Side-chain variants of a minibinder against bacterial acyl carrier protein

The binder covers a largely helical surface of bacterial acyl carrier protein, where leucine, valine and methionine side chains lie among acidic residues of the helices and adjoining loops. It is a 71-residue minibinder that presents two helices to this surface. All structures and outcomes described here are computational predictions, and none has been tested experimentally.

Target sequence: MDLEKFKEIVVERLGVDPNEITDDASFVDDLGADSLDTVELVMAFEEEFGIEIPDEDAEQLTSVGKAKEYLQKRLAQ

Starting binder sequence: SPELKRMIAYYEDLVARFIAAIEESSELLAQAIAAGDEPETRLHARHVMRYNDHIPGAIAELIALAKEANQ

Backbone model:
């Protein structure tokens, strides 16, 4: 997985410092995402990595680490 | 109460932003359909549906806050 593109999406969508993007950082609680931001993050990941993320999977992508792990798994198929 | 008024404004703004996102995606969807661009049609239809899934929850919060404000 292209980790630089992943980080760029998070930086651009949430307006955070790249140093805040740690594996245990919660998008909502630590990076300041609201409900619309989380929807648009998922959609940006789908578009960048060329995959479709079902809603039940998207609900589990609550932190940087969880999102990275999910995308790595999907792209390893 | 000022805090209740602020929370109502927050959810009103959130609903408005979701509606605006739906309007934009719906316009892109219509353009993709007119162009016969099936991948783009599927993409924008997905975006409309995903945005729409969050509106009922936000409206439910507004209804609950409005009930509290009238007590």
């Amino acid at each position: 997985m292209d980790l630089e593109k992943f980080k760029e999406i998070v930086v651009e969508r949430l307006g955070v410092d790249p140093n805040e993007i740690t594996d245990d950082a919660s998008f909502v609680d630590d990076l300041g995402a609201d409900s619309l931001d989380t929807v648009e993050l998922v959609m940006a990941f789908e578009e960048e990595f060329g995959i479709e993320i079902p809603d039940e999977d998207a609900e589990q992508l609550t932190s940087v680490g969880k999102a990275k792990e999910y995308l790595q798994k999907r792209l390893a198929q | 109460s000022p805090e209740l008024k602020r929370m109502i404004a927050y959810y009103e703004d959130l609903v408005a932003r979701f509606i605006a996102a739906i309007e934009e995606s719906s316009e892109l969807l219509a353009q993709a359909i007119a162009a016969g661009d099936e991948p783009e049609t599927r993409l924008h239809a997905r975006h409309v549906m995903r945005y729409n899934d969050h509106i009922p929850g936000a409206i439910a919060e507004l209804i609950a806050l409005a009930k509290e404000a009238n007590q």

In the starting design, the binder's first helix lies against target Asp34, Ser35, Leu36 and Val39, while its second runs past target Met43 toward Glu46 and Asp55. Each variant is made from, and compared with, the best design so far, called the current lead. Its changes are carried forward only if it comes out ahead.

The change p.Tyr51His, in the second helix, is predicted to be strongly deleterious. Binder Tyr51 rests against target Leu36, Val39, Glu40 and Met43 and forms a hydrogen bond with Glu40. With histidine, the binder cannot be placed reliably on the target. The smaller, more polar ring probably cannot both cover this hydrophobic patch and reach the carboxylate.

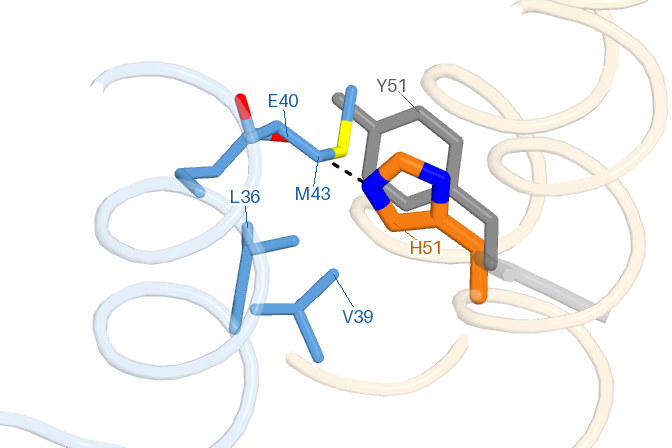
The p.Tyr51His site, with the old side chain in gray, the new one in orange, and target Leu36, Val39, Glu40 and Met43 in blue. Each close-up shows one of several predicted models, with close polar atoms joined by dashes; the text counts only contacts that most of the models share.

With p.His47Arg, one helical turn away, the prediction is essentially unchanged. Arginine keeps the histidine's contact with target Met43 and adds a salt bridge to target Glu47, which binder Leu43 now also touches. The new charge pair may only repay the cost of ordering and desolvating a long side chain. The binder keeps His47.

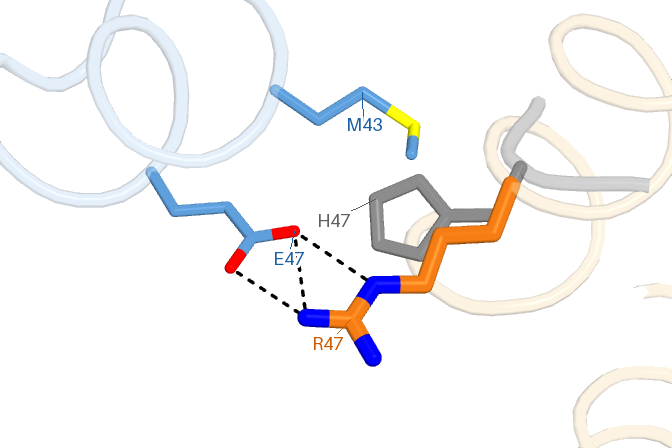
The p.His47Arg site with target Met43 and Glu47.

The variant p.Leu14Val + p.His47Val + p.Tyr51His comes out far behind in the prediction. It alters the binder residue lying on target Ser35 along with two that cover target Met43, and no dependable binding arrangement emerges. Since p.Tyr51His has the same effect alone, little can be learned about either valine.

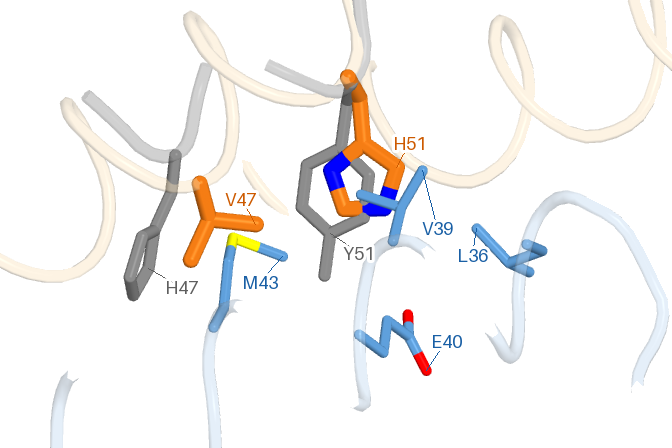
The p.His47Val + p.Tyr51His changes with target Leu36, Val39, Glu40 and Met43.

On introducing p.Leu14Tyr into the first helix, the modelled interface deteriorates. Tyrosine lies against target Ser35 just as leucine does, so its ring and hydroxyl gain no new partner. The contacts do not explain the decline.

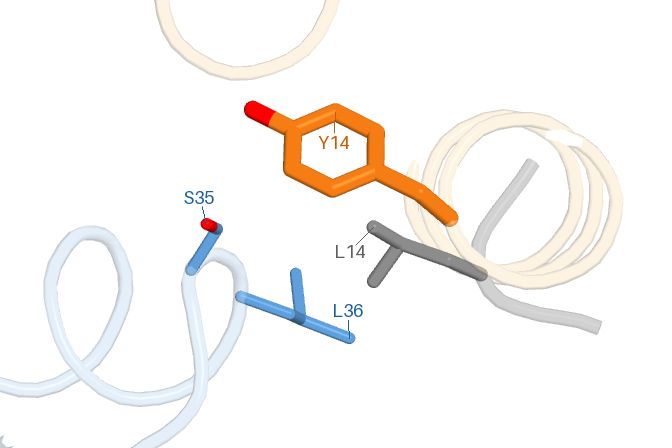
The p.Leu14Tyr site with target Ser35 and Leu36.

The combination p.Phe18Ser + p.Arg46His + p.Arg50Lys is predicted to be deleterious. Binder Phe18 covers target Ser35, Leu36 and Val39, whereas serine only grazes Leu36. Binder His46 has a hydrogen bond to target Glu46 in place of a salt bridge and no longer reaches target Glu52. Binder Lys50 retains target Met43 and Asp55 but loses Val39 and Glu46. Neither replacement reproduces the arginines' hydrogen bonds to the backbone of target Ile53. Any of these losses could contribute, and contacts gained elsewhere evidently do not compensate.

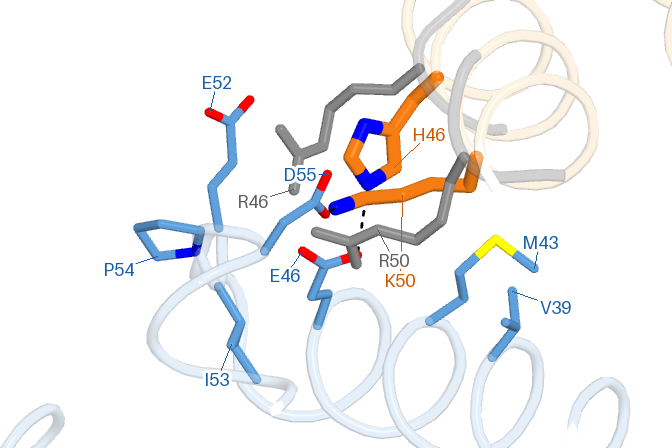
The p.Arg46His + p.Arg50Lys changes with target Val39, Met43, Glu46, Glu52, Ile53 and Asp55.

With p.Asp53Leu, in the second helix, the modelled interface improves greatly. Binder Asp53 holds a negative charge close to target Asp55, while leucine settles against that residue, and binder Leu14 gains contact with target Asp34. Relief of charge repulsion, together with added packing, is the likely explanation. This variant becomes the current lead.

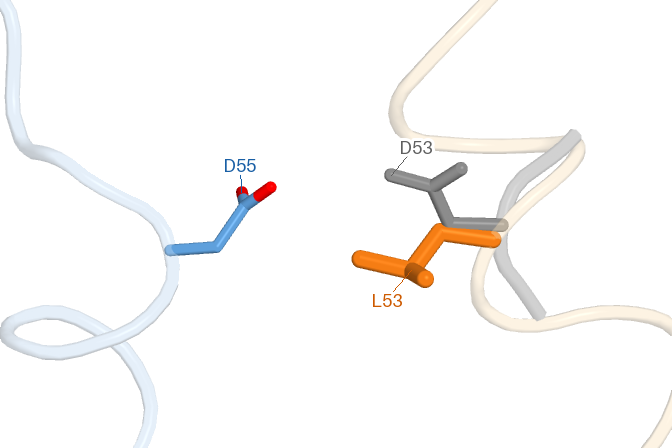
The p.Asp53Leu site with target Asp55.

Made on the new lead, p.Ala21Val comes out behind in the prediction. Alanine and valine at this first-helix position both merely brush target Leu36 and Glu40, and binder Phe18 picks up contact with target Val39. These contacts offer no clear cause, although the lower helix propensity of valine may play a part.

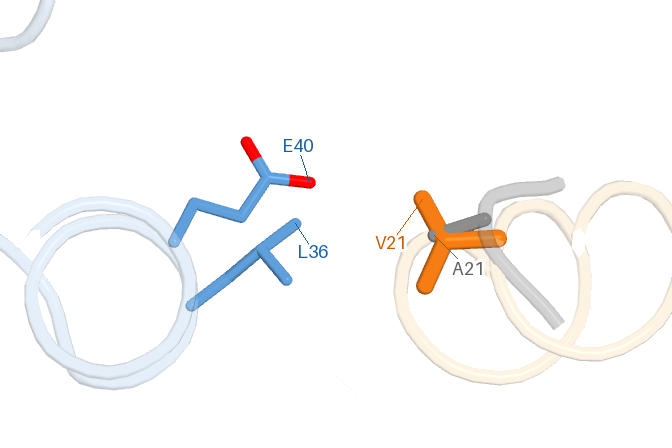
The p.Ala21Val site with target Leu36 and Glu40.

For p.Tyr10Arg + p.Leu53Lys + p.His54Val, the predicted effect is deleterious. Binder Tyr10 has a marginal contact with target Asp34, and arginine there finds no consistent partner. Binder Lys53 forms a salt bridge with target Asp55, and binder Val54 preserves the histidine's contact with target Val39. A complementary charge is thus not enough to carry the combination, though the responsible change cannot be singled out.

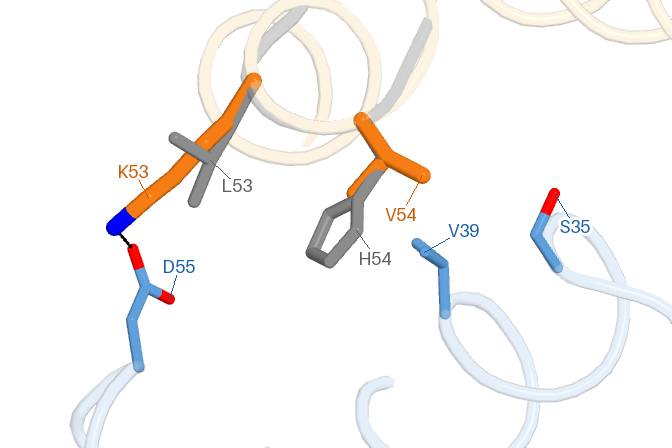
The p.Leu53Lys + p.His54Val changes with target Ser35, Val39 and Asp55.

The change p.Arg46Trp makes the modelled interface deteriorate sharply. In the current lead, binder Arg46 forms salt bridges with target Glu46 and Glu52 and a hydrogen bond to the backbone of target Ile53. Tryptophan touches and hydrogen-bonds to target Glu46 alone, and binder Leu14 loses target Asp34. A rigid, neutral ring appears to be a poor substitute for a charged group that can engage several acceptors.

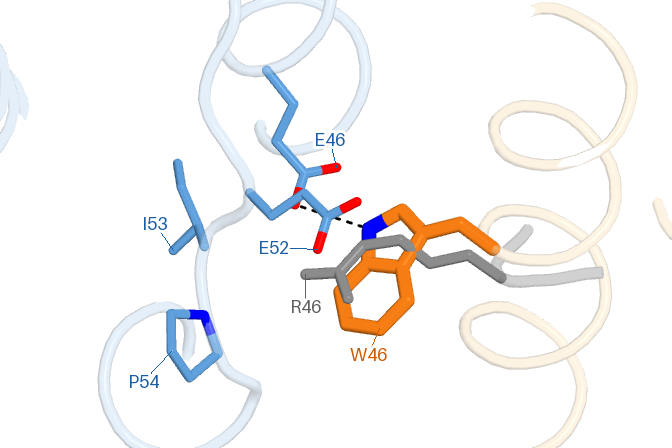
The p.Arg46Trp site with target Glu46, Glu52, Ile53 and Pro54.

One turn along the helix, p.Arg50Asn comes out far behind in the prediction. Binder Arg50 lies across target Val39 and Met43, pairs with target Glu46 and Asp55, and bonds to the target Ile53 backbone. Asparagine keeps only the Met43 contact. Binder Leu53 also parts from target Asp55, and the contacts of the first helix shift. A short polar amide seems to offer the methionine little in return for the lost interactions.

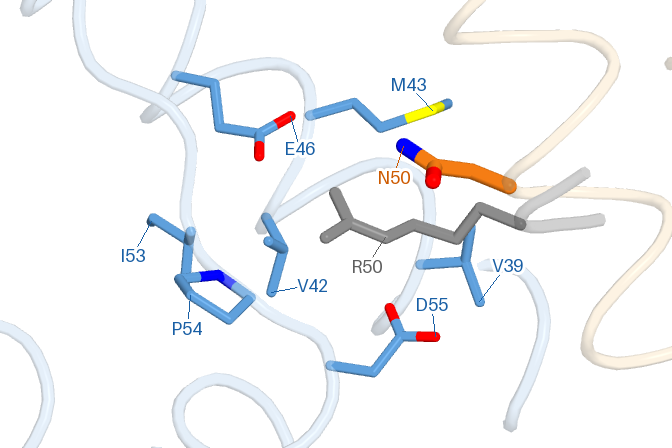
The p.Arg50Asn site with target Val39, Met43, Glu46, Ile53 and Asp55.

The variant p.Tyr10Ile + p.Phe18Trp + p.Leu53Ile is predicted to be highly deleterious. Binder Ile10 makes no lasting contact, Trp18 keeps target Leu36 but not Ser35, and binder Ile53 scarcely reaches target Asp55. Binder Leu14 and Arg17 also lose their packing against target Asp34 and Leu36, respectively. The fit appears to loosen along both helices, and the effect cannot be assigned to one change.

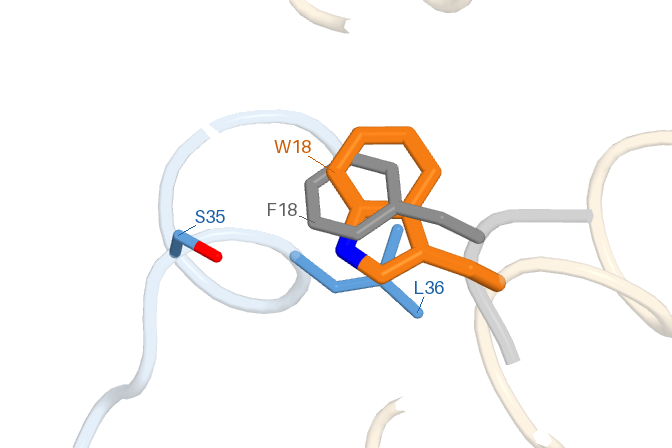
The p.Phe18Trp site with target Ser35 and Leu36.

The change p.Arg50Leu is predicted to be beneficial. Like asparagine, leucine retains only the contact with target Met43, giving up the arginine's salt bridges and backbone hydrogen bond. Here, however, binder Leu53 stays on target Asp55, binder His54 gains a hydrogen bond to that aspartate, and binder Arg46 adds packing against target Glu46. The comparison suggests that charge is dispensable at binder position 50 if the replacement suits both the helix and the nonpolar methionine. The current lead now carries p.Arg50Leu + p.Asp53Leu.

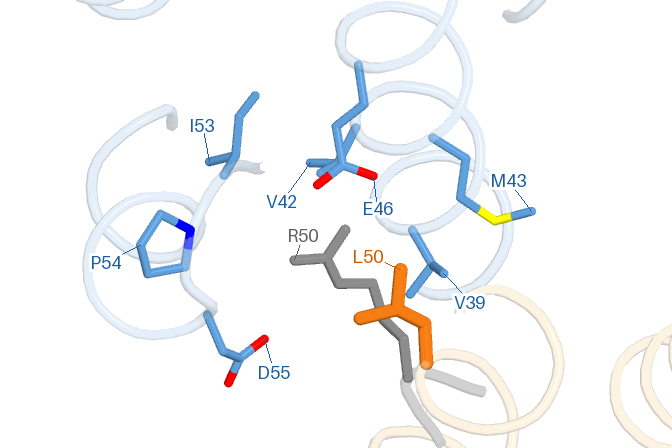
The p.Arg50Leu site with target Val39, Met43, Glu46, Ile53 and Asp55.

In this background, p.Arg46Lys comes out behind in the prediction. Lysine preserves the salt bridge to target Glu46 but lacks the arginine's packing against target Glu46 and Glu52 and its bond to the target Ile53 backbone. Binder Leu53 also loses target Asp55. Taken with the tryptophan result, this suggests that the site favors the broad hydrogen-bonding guanidinium group over positive charge alone.

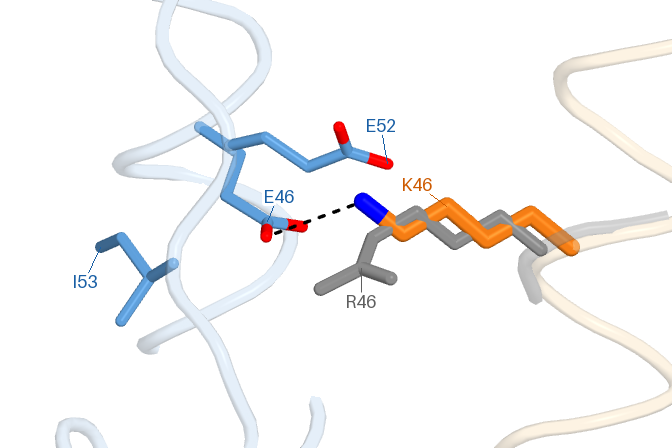
The p.Arg46Lys site with target Glu46, Glu52 and Ile53.

With p.Leu14His + p.Phe18Val + p.Leu50Val, the modelled interface deteriorates severely. Binder residue 14 shifts from target Asp34 to Leu36, residue 18 loses target Ser35, and residue 50 still meets target Met43. New contacts appear, including a salt bridge from binder Arg17 to target Asp37, but binder Arg46, Tyr51 and Leu53 lose packing against target Glu46, Val39 and Asp55, respectively. The changes may jointly alter how the helices sit.

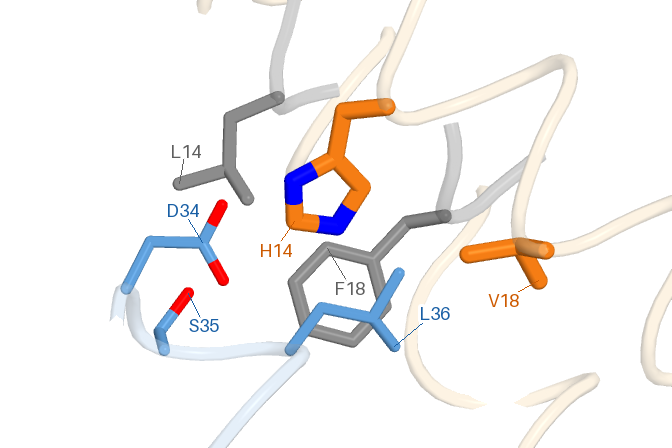
The p.Leu14His + p.Phe18Val changes with target Asp34, Ser35 and Leu36.

The combination p.Glu27Arg + p.Ala58Pro + p.Ala66Arg comes out ahead in the prediction. Binder positions 27 and 66 have no persistent contact with the target before or after, and Pro58 only skims target Ser35, so direct contacts do not account for the gain. A more positive binder may suit this acidic target, or proline may adjust the second helix, but neither effect is isolated. All three changes enter the current lead.

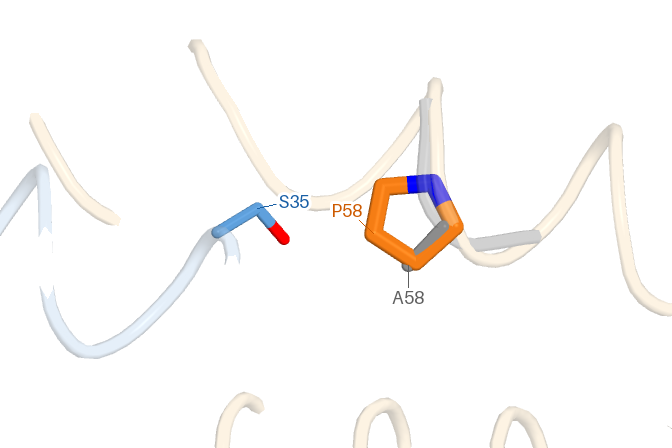
The p.Ala58Pro site with target Ser35.

In the first helix, p.Phe18His is predicted to be deleterious. Phenylalanine spans target Ser35 and Leu36, while histidine meets only Leu36. Binder Arg17 also slips off target Leu36, and binder His47 loses a hydrogen bond that it makes to target Glu47 in the current lead. A nonpolar ring of phenylalanine's size probably fits best, consistent with the loss of the Ser35 contact in the combinations containing serine, tryptophan or valine here.

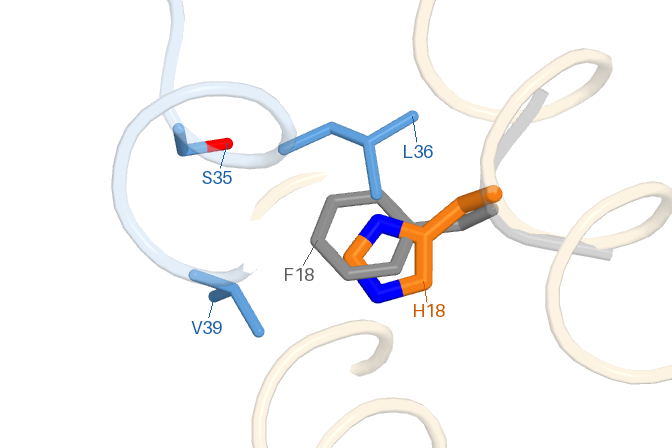
The p.Phe18His site with target Ser35, Leu36 and Val39.

The change p.Pro58Gln is predicted to be neutral. Glutamine turns a glancing contact with target Ser35 into a hydrogen bond, but such a peripheral bond may be worth little more than the bonds to water that it replaces. The binder keeps Pro58.

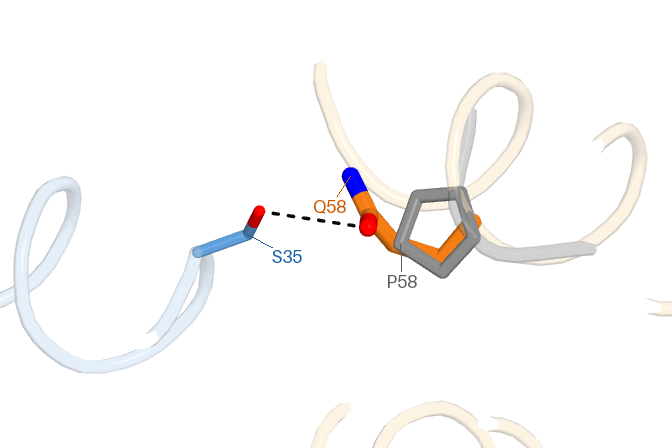
The p.Pro58Gln site with target Ser35.

The best design overall is p.Glu27Arg + p.Arg50Leu + p.Asp53Leu + p.Ala58Pro + p.Ala66Arg. It comes out far ahead of the starting design in the prediction, and its interface is modelled with confidence.

Final binder sequence: SPELKRMIAYYEDLVARFIAAIEESSRLLAQAIAAGDEPETRLHARHVMLYNLHIPGPIAELIALRKEANQ

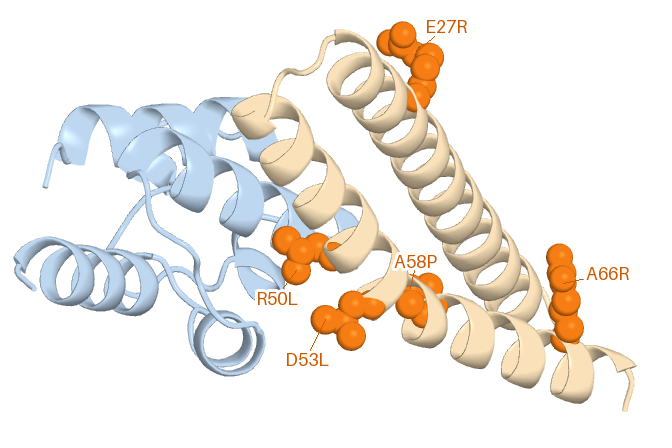
The whole final complex, with the target in pale blue, the binder in pale orange, and side chains that differ from the start as orange spheres.

Against this target, the predictions favor a binder that covers the hydrophobic patch with aromatic side chains and meets its acidic borders with arginine. Binder Tyr51 spans target Leu36, Val39 and Met43 while bonding to Glu40, and binder Phe18 and Leu14 cover the stretch from target Asp34 to Leu36. At one border, binder Arg46 engages target Glu46, Glu52 and the Ile53 backbone, and is preferred to lysine or tryptophan. At the other, binder Arg17 pairs with target Asp34, although no variant tests its importance. Binder His47 and His54 combine packing with hydrogen bonds to target Glu47 and Asp55. Leucine is favored at binder position 53, beside target Asp55, and at position 50, although Leu50 is not among the main contacts in the final model.

The predictions disfavor a negative charge facing target Asp55, histidine in place of binder Phe18 or Tyr51, a short polar residue at binder position 50, and the larger side chains tried singly at binder positions 14 and 21. They do not reliably reward an extra salt bridge or hydrogen bond, and instead favor removing charge repulsion while preserving the aromatic packing and the interactions of binder Arg46.